# Editing a minibinder against an ASCH domain-containing protein

The target is an ASCH domain-containing protein from Planctomycetia.

Target sequence: MDVFRFAKIPMRANDPTRRYRIVRGEEDVTVGRLEIGGDVPDGDSVVLTVDCRAVLAETERESVLSTARRFLDELVAGWGHQVAEVPGAREWAPQPDGVHRMRIEYQVVCANL

Starting binder: MTEEEYEALADRFFEESKEEYKEEVRKRGGTVAYDPSKGYFEAENPIFDQLFDRLWERFLKRNQ

In silico complex, binder last:
């Protein structure tokens, strides 16, 4: 199974959305985008948006999503936070140009323990 | 700032900060793949996300 990594895109002014290119394995080929919306240090919620290019098979898209969730967990832990998924449909939505998009909402849970 | 200004600053940031970012990641036990033609840094885990942001913010202040 291919290893997916996330390459950070520099933050834009007045935009708390964190953006990353999704890169497949050692090929160094951009195969999608990851966005983590919301103010991760200070906000009540975050939105994970994963865009996968058509070159990725369904099983690869699921691997990207699993990797992105682990990435999110580790990211918010850096500020002492955890996330809980807000229930909703988990469906890959086709976009123009054949991109497949997954959008998942999370509530930020501040662990005081 | 305009999109073109942002892209130019980002390109300069990547070129000027690549060795410092690589070294700081390596000190913390990570690895960095960098391809100059692609203009990005990679890290194994998101704790380096904050490092990236600190370097980027410092760069912006020095180039305001």
């Amino acid at each position: 199974m291919d290893v997916f990594r996330f390459a950070k895109i520099p933050m834009r002014a007045n935009d708390p959305t964190r953006r990353y290119r999704i890169v497949r394995g050692e090929e160094d080929v951009t195969v999608g985008r990851l966005e983590i919306g919301g103010d991760v240090p200070d906000g009540d919620s975050v939105v994970l948006t994963v865009d996968c290019r058509a070159v990725l098979a369904e099983t690869e898209r699921e691997s990207v999503l699993s990797t992105a969730r682990r990435f999110l967990d580790e990211l918010v832990a850096g500020w002492g936070h955890q996330v809980a998924e807000v229930p909703g449909a988990r469906e890959w939505a086709p976009q123009p140009d054949g991109v497949h998009r997954m959008r998942i909402e999370y509530q930020v849970v501040c662990a005081n323990l | 700032m305009t999109e073109e200004e942002y892209e130019a600053l980002a390109d300069r940031f990547f070129e000027e900060s690549k060795e410092e970012y690589k070294e700081e990641v390596r000190k913390r036990g990570g690895t960095v793949a960098y391809d100059p033609s692609k203009g990005y840094f990679e890290a194994e885990n998101p704790i380096f996300d904050q490092l990236f942001d600190r370097l980027w913010e410092r760069f912006l202040k020095r180039n305001q």

All structures here are computed rather than measured, so read every effect on binding as a prediction.

## Step 1: Tyr6→Leu

Make the edit Tyr6→Leu, and the binder is now predicted to bind the target far less readily. In the binder's first helix, Tyr6 rests against target Pro10 and Arg12 and hydrogen-bonds to the Pro10 backbone. Leucine, shorter and without a hydroxyl, keeps only the Arg12 contact. The binder shifts, and its Phe14, Pro46 and Trp56 lose their packing against target Pro10, Phe71 and Met11, respectively, suggesting that the tyrosine helps seat the whole interface. The starting design remains the parent, the best design so far.

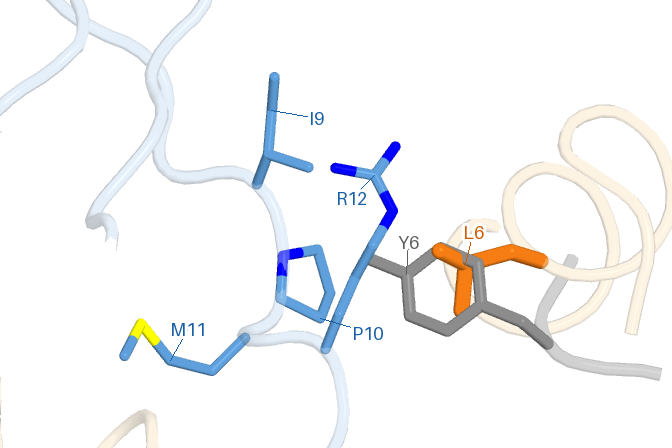
Binder Tyr6→Leu, with the old side chain in gray, the new one in orange, and target Ile9, Pro10, Met11 and Arg12 in blue. Each close-up shows one of several predicted models, with close polar atoms joined by dashes; the text goes by what most predictions agree on, which may be fewer bonds.

## Step 2: Tyr6→Leu and Asp53→Gln

As for Tyr6→Leu with Asp53→Gln, the binder ends up with far worse predicted binding. The parent's Asp53, in the second helix, forms salt bridges with target Lys8 and Arg18, which neutral glutamine cannot reproduce. No reliable bound arrangement emerges, and since Tyr6→Leu is damaging alone, the glutamine's share is unknown. The parent stays.

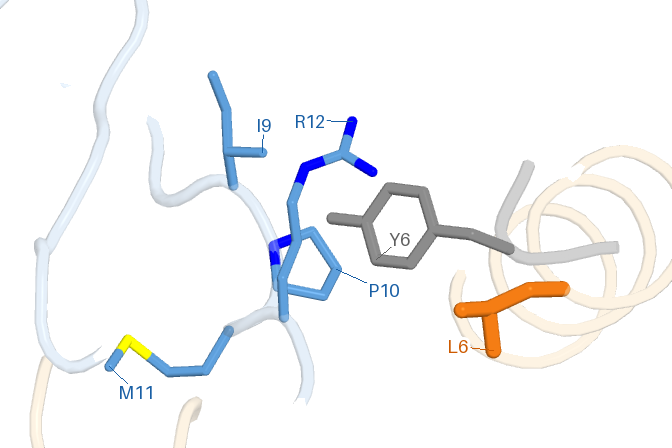
Binder Tyr6→Leu beside target Ile9 through Arg12, with the variant laid onto the parent's pose.

## Step 3: Tyr6→Asp, Asp35→Asn and Gln50→Leu

In this model, Tyr6→Asp, Asp35→Asn and Gln50→Leu appear to leave the binder far worse at binding the target. In the parent, Asp35 lies near the like charge of target Asp28, and Gln50 leans on target Trp79. The variant's placement is too uncertain to read new contacts. Putting a small charged group where a ring met target Pro10 is a plausible cause, though the edits are not separated. None is kept.

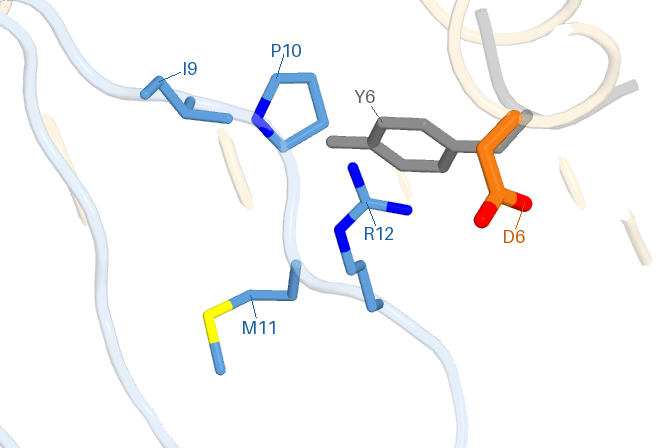
Binder Tyr6→Asp near target Ile9 through Arg12, with the variant superimposed on the parent's pose.

## Step 4: Lys38→His and Phe52→Ser

With Lys38→His and Phe52→Ser, the binder is now expected to bind far less readily. The parent's loop residue Lys38 touches target Asp28, while Phe52 in its second helix covers target Lys8 and Pro10. Serine offers little of that nonpolar surface, which may explain why no dependable complex is modeled, although histidine could contribute. Both edits are dropped.

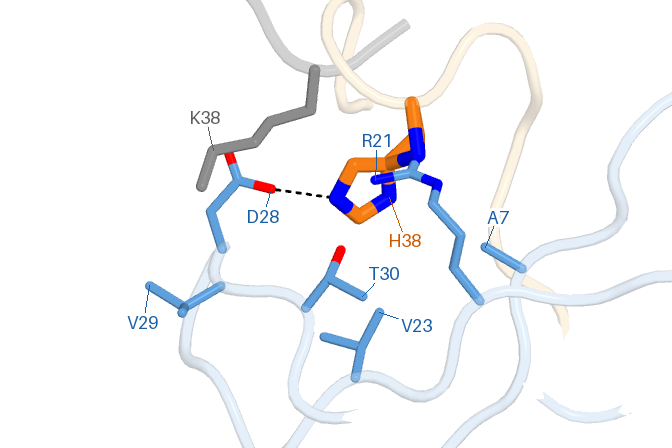
Binder Lys38→His with target Ala7, Arg21, Val23 and Asp28 through Thr30.

## Step 5: Glu3→Asp and Asp53→Gln

As for Glu3→Asp with Asp53→Gln, the binder ends up binding far worse in the prediction. Binder Glu3 normally pairs with target Arg12, and aspartate keeps the charge but shortens its reach. Glutamine meanwhile removes the charge facing target Lys8 and Arg18. Weaker charge pairing is a reasonable inference, but the variant cannot be placed reliably enough to check. The parent is unchanged.

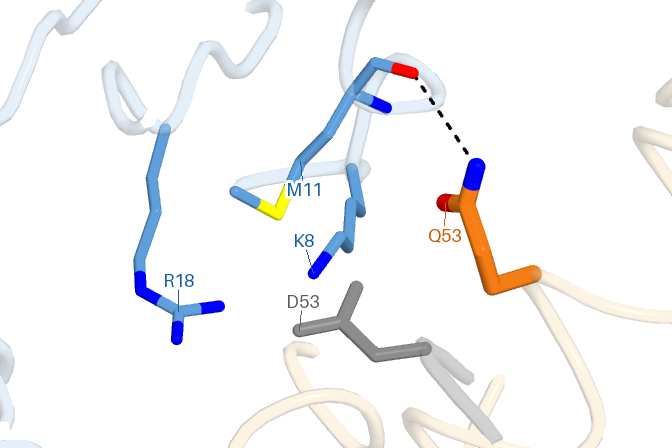
Binder Asp53→Gln with target Lys8, Met11 and Arg18.

## Step 6: Ser37→Asn, Lys38→Glu and Glu42→Tyr

In this model, Ser37→Asn, Lys38→Glu and Glu42→Tyr appear to leave the binder better at binding the target. On the binder's second strand, Glu42 forms a salt bridge with target Arg5 but sits near the negative target Asp28. Tyrosine instead lies against target Arg5, Ala7 and Val23 and hydrogen-bonds to Asp28. In the binder's loop, position 37 has no lasting contact before or after, and Glu38 gives up the lysine's contact with Asp28.

Trading repulsion for packing and a hydrogen bond could explain the gain, but no edit is tested alone. All three pass into the new parent.

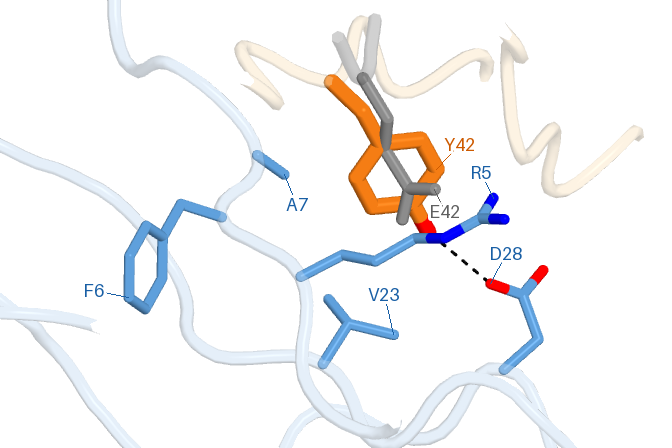
Binder Glu42→Tyr among target Arg5, Phe6, Ala7, Val23 and Asp28.

## Step 7: Asn45→Ser

After Asn45→Ser, the binder is predicted to bind the target about as before. Its loop residue Asn45 only grazes target Phe71 and Glu74, whereas the serine hydroxyl hydrogen-bonds to Glu74. Elsewhere, binder Asp49 loses its salt bridge with target Lys8, so gain and loss may cancel. The parent keeps its asparagine.

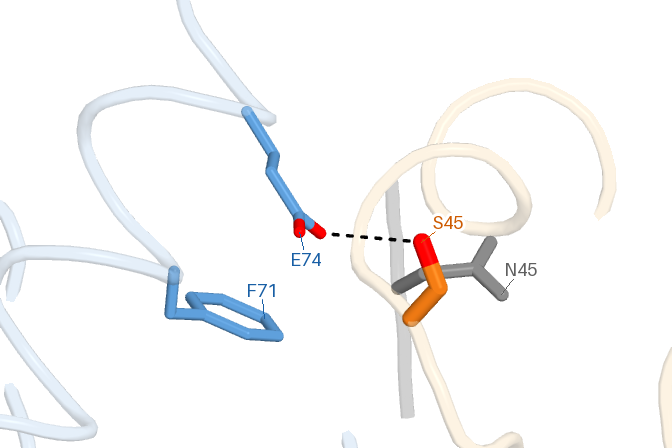
Binder Asn45→Ser beside target Phe71 and Glu74.

## Step 8: Glu3→Gln, Phe13→Ile and Asp53→Gln

As for Glu3→Gln, Phe13→Ile and Asp53→Gln, the binder ends up with far worse computed binding. The glutamines neutralize the partners of target Arg12, Lys8 and Arg18, while isoleucine replaces a ring that just brushes target Pro10. The model finds no trustworthy arrangement. Asp53→Gln again accompanies a large loss, which suggests that its charge matters without isolating it. The edits are discarded.

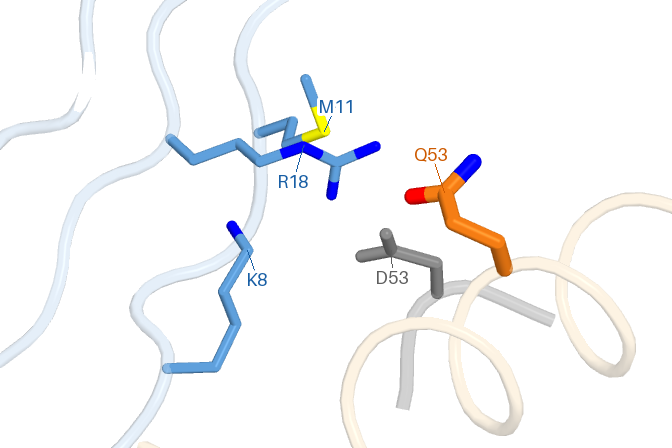
Binder Asp53→Gln shown against target Lys8, Met11 and Arg18.

## Step 9: Tyr6→Phe

In this model, Tyr6→Phe appears to leave the binder worse at binding the target. The ring still meets target Pro10 and Arg12, and binder Ala10 gains a contact with that proline, but the hydrogen bond to the Pro10 backbone disappears. Because the two side chains differ only by a hydroxyl, this is good evidence that the bond contributes. The parent retains Tyr6.

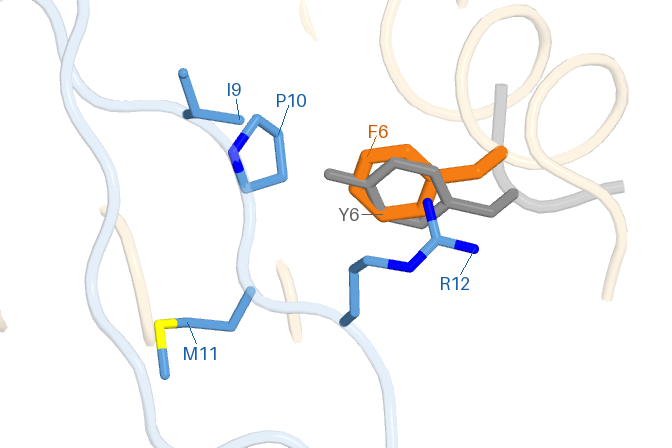
Binder Tyr6→Phe alongside target Ile9, Pro10, Met11 and Arg12.

## Step 10: Tyr40→Glu and Asn45→Lys

Introduce Tyr40→Glu and Asn45→Lys, and the binder is now expected to bind less readily. Tyr40, on its second strand, spans target Ala7 and Arg21. Glutamate stays against Arg21 and adds a salt bridge to it, but leaves Ala7. Binder Lys45 hardly reaches target Glu74, and binder Phe52 loses target Ile9. The new charge pair apparently cannot repay the lost packing, and neither edit is kept.

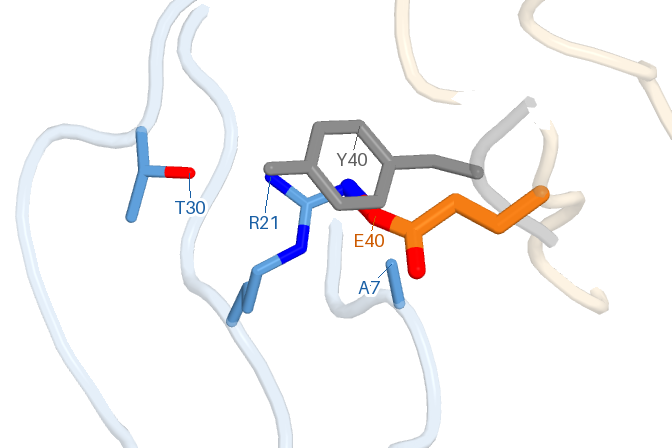
Binder Tyr40→Glu with target Ala7, Arg21 and Thr30.

## Step 11: Tyr34→Phe and Asp49→Lys

As for Tyr34→Phe with Asp49→Lys, the binder ends up binding far worse in the model. Asp49, in its second helix, forms salt bridges with target Lys8 and Arg18, hydrogen-bonds to Tyr20 and touches Phe71. Lysine holds none of these, probably repelled by the positive site. Binder position 34 goes from no regular contact to skimming target Arg5.

The binder moves, and its Tyr6 and Phe14 come off target Pro10 while its Tyr40 leaves target Arg21. New contacts, including a salt bridge from binder Glu7 to target Arg33, do not appear to compensate. The parent stands.

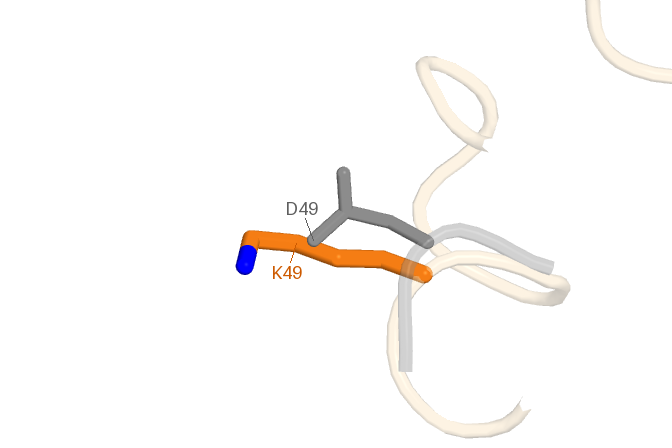
Binder Asp49→Lys, with the old binder laid onto the new pose and no target residue close enough to draw.

## Step 12: Glu3→Arg and Phe14→Trp

In this model, Glu3→Arg and Phe14→Trp appear to leave the binder far worse at binding the target. Both lie in the first helix. Arginine reverses the charge that pairs with target Arg12, and tryptophan enlarges a ring already resting on target Pro10. Repulsion, crowding or both could be responsible, but there is no credible complex to inspect. Neither edit carries forward.

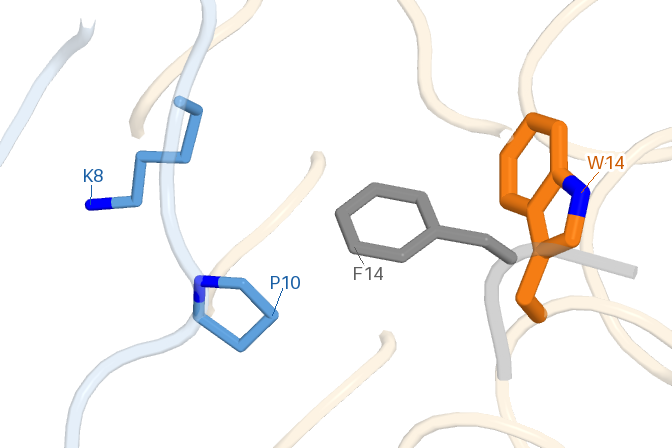
Binder Phe14→Trp near target Lys8 and Pro10.

## Step 13: Ala43→Arg

With Ala43→Arg, the binder is now predicted to bind far less readily. The backbone of Ala43, on its second strand, hydrogen-bonds to the backbone of target Phe6. With arginine that bond is gone, the binder shifts, and its Phe52 parts from target Ile9. A long, charged side chain probably does not fit where the strands approach so closely. The parent keeps alanine.

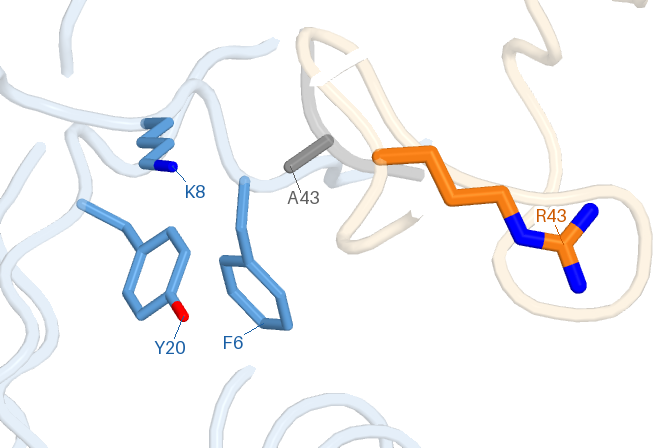
Binder Ala43→Arg with target Phe6, Lys8 and Tyr20.

## Step 14: Asp35→Ser

As for Asp35→Ser, the binder ends up with far better predicted binding. Asp35, on its first strand, places a negative charge beside target Asp28. Small, neutral serine hydrogen-bonds to that residue instead. Binder Asn37 now also settles against Asp28 and bonds to it through its own backbone, while binder Val32 meets target Arg5. Relieving the repulsion probably lets this region sit more snugly. This variant becomes the parent.

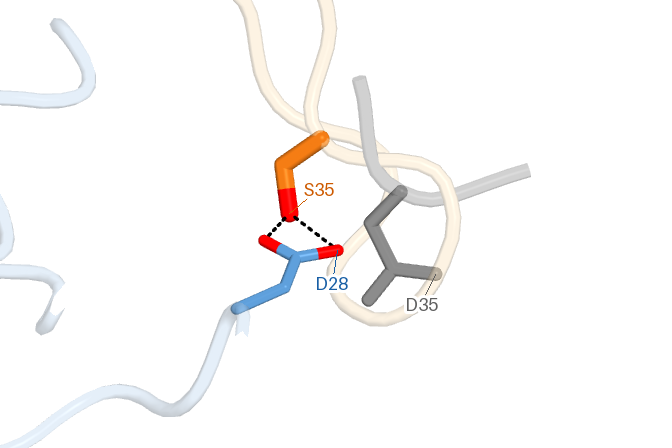
Binder Asp35→Ser beside target Asp28.

## Step 15: Ala33→Tyr

In this model, Ala33→Tyr appears to leave the binder far worse at binding the target. Ala33, on the binder's first strand, has no persistent target contact, and tyrosine reaches target Arg5. However, binder Val32 loses Arg5 and binder Glu44 loses target Phe6. The ring may displace useful packing, though the contacts hardly explain so large a drop. The parent is unchanged.

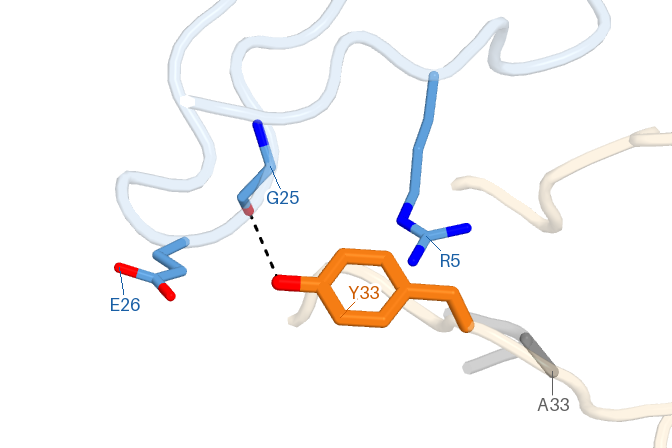
Binder Ala33→Tyr with target Arg5, Gly25 and Glu26.

## Step 16: Phe14→Val and Glu38→Lys

Apply Phe14→Val and Glu38→Lys, and the binder is now expected to bind far less readily. Valine no longer reaches target Pro10, while binder position 38 only skims the target's Asp28 loop with either charge. Binder Val32, Asn37 and Glu44 lose contacts with target Arg5, Asp28 and Phe6, respectively, although binder Ala10 and Gln50 gain target Pro10 and Trp79. The missing ring is a plausible cause, but the charge reversal may also matter. Both edits are dropped.

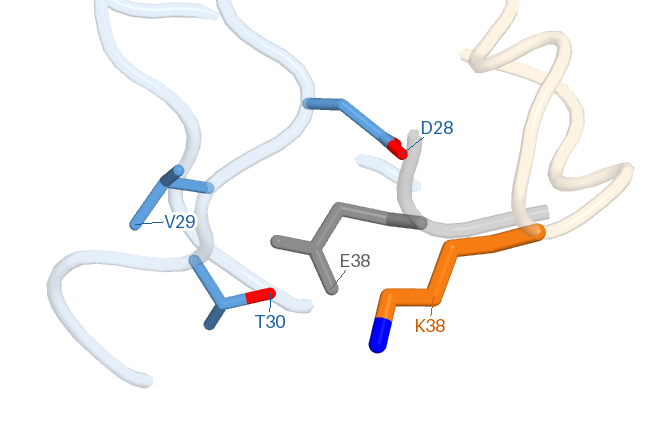
Binder Glu38→Lys near target Asp28, Val29 and Thr30.

## Step 17: Ala33→Tyr and Asn45→Ser

As for Ala33→Tyr with Asn45→Ser, the binder ends up binding better in the prediction. Tyr33 lies against target Arg5, and Ser45 replaces a glancing contact with a hydrogen bond to target Glu74. Binder Ile47 and Gln50 gain packing against target Glu74 and Trp79. In exchange, binder Val32 leaves Arg5, and binder Phe41 and Ala43 lose their backbone bonds to target Lys8 and Phe6.

Alone, the tyrosine is strongly unfavorable, and the serine is neutral in an earlier parent. Together they may favor a fit closer to the target's helix, a reminder that effects need not add. Both are kept.

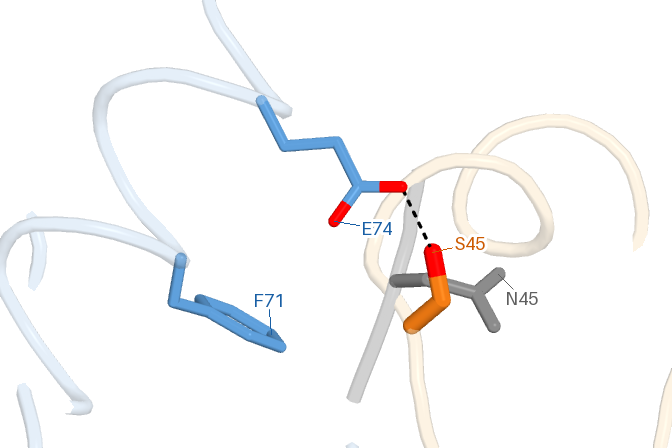
Binder Asn45→Ser with target Phe71 and Glu74.

## The resulting design

The best design overall carries Ala33→Tyr, Asp35→Ser, Ser37→Asn, Lys38→Glu, Glu42→Tyr and Asn45→Ser. It is predicted to bind far better than the start, and its interface is modeled with confidence.

Final binder: MTEEEYEALADRFFEESKEEYKEEVRKRGGTVYYSPNEGYFYAESPIFDQLFDRLWERFLKRNQ

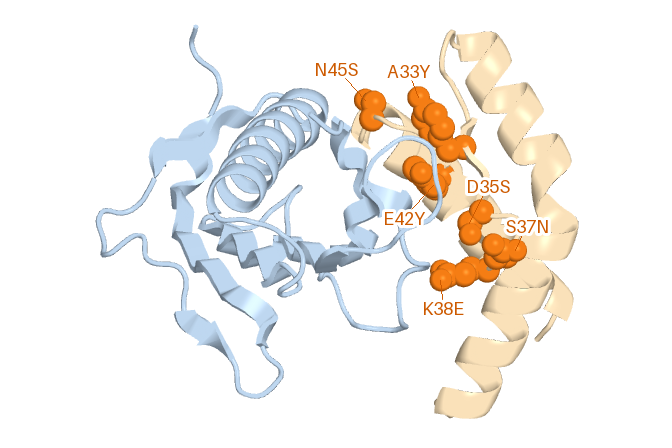
The final complex, with the target in pale blue, the binder in pale orange, and side chains that differ from the start as orange spheres.

## What this target wants from a binder

The predictions favor aromatic side chains around the target's Pro10 loop, supplied by binder Tyr6, Phe14, Phe52 and Trp56. The evidence is clearest at position 6, where both ring and hydroxyl seem to count. They also favor acids at binder positions 3, 49 and 53, near target Arg12, Lys8 and Arg18, although these are changed only in combined edits.

Near target Asp28, the preference is for neutral hydrogen-bond donors such as binder Ser35 and Tyr42. Binder Tyr40 and Tyr42 cover the target's strands around Ala7, while binder Ser45, Pro46, Ile47 and Gln50 engage its helix. Tyr33 is favored only alongside Ser45.

The predictions argue against shrinking the interface rings, removing or reversing the charges at binder positions 3, 49 and 53, leaving an acid at position 35, or placing arginine at position 43. They also suggest weighing each new contact against whatever is lost elsewhere.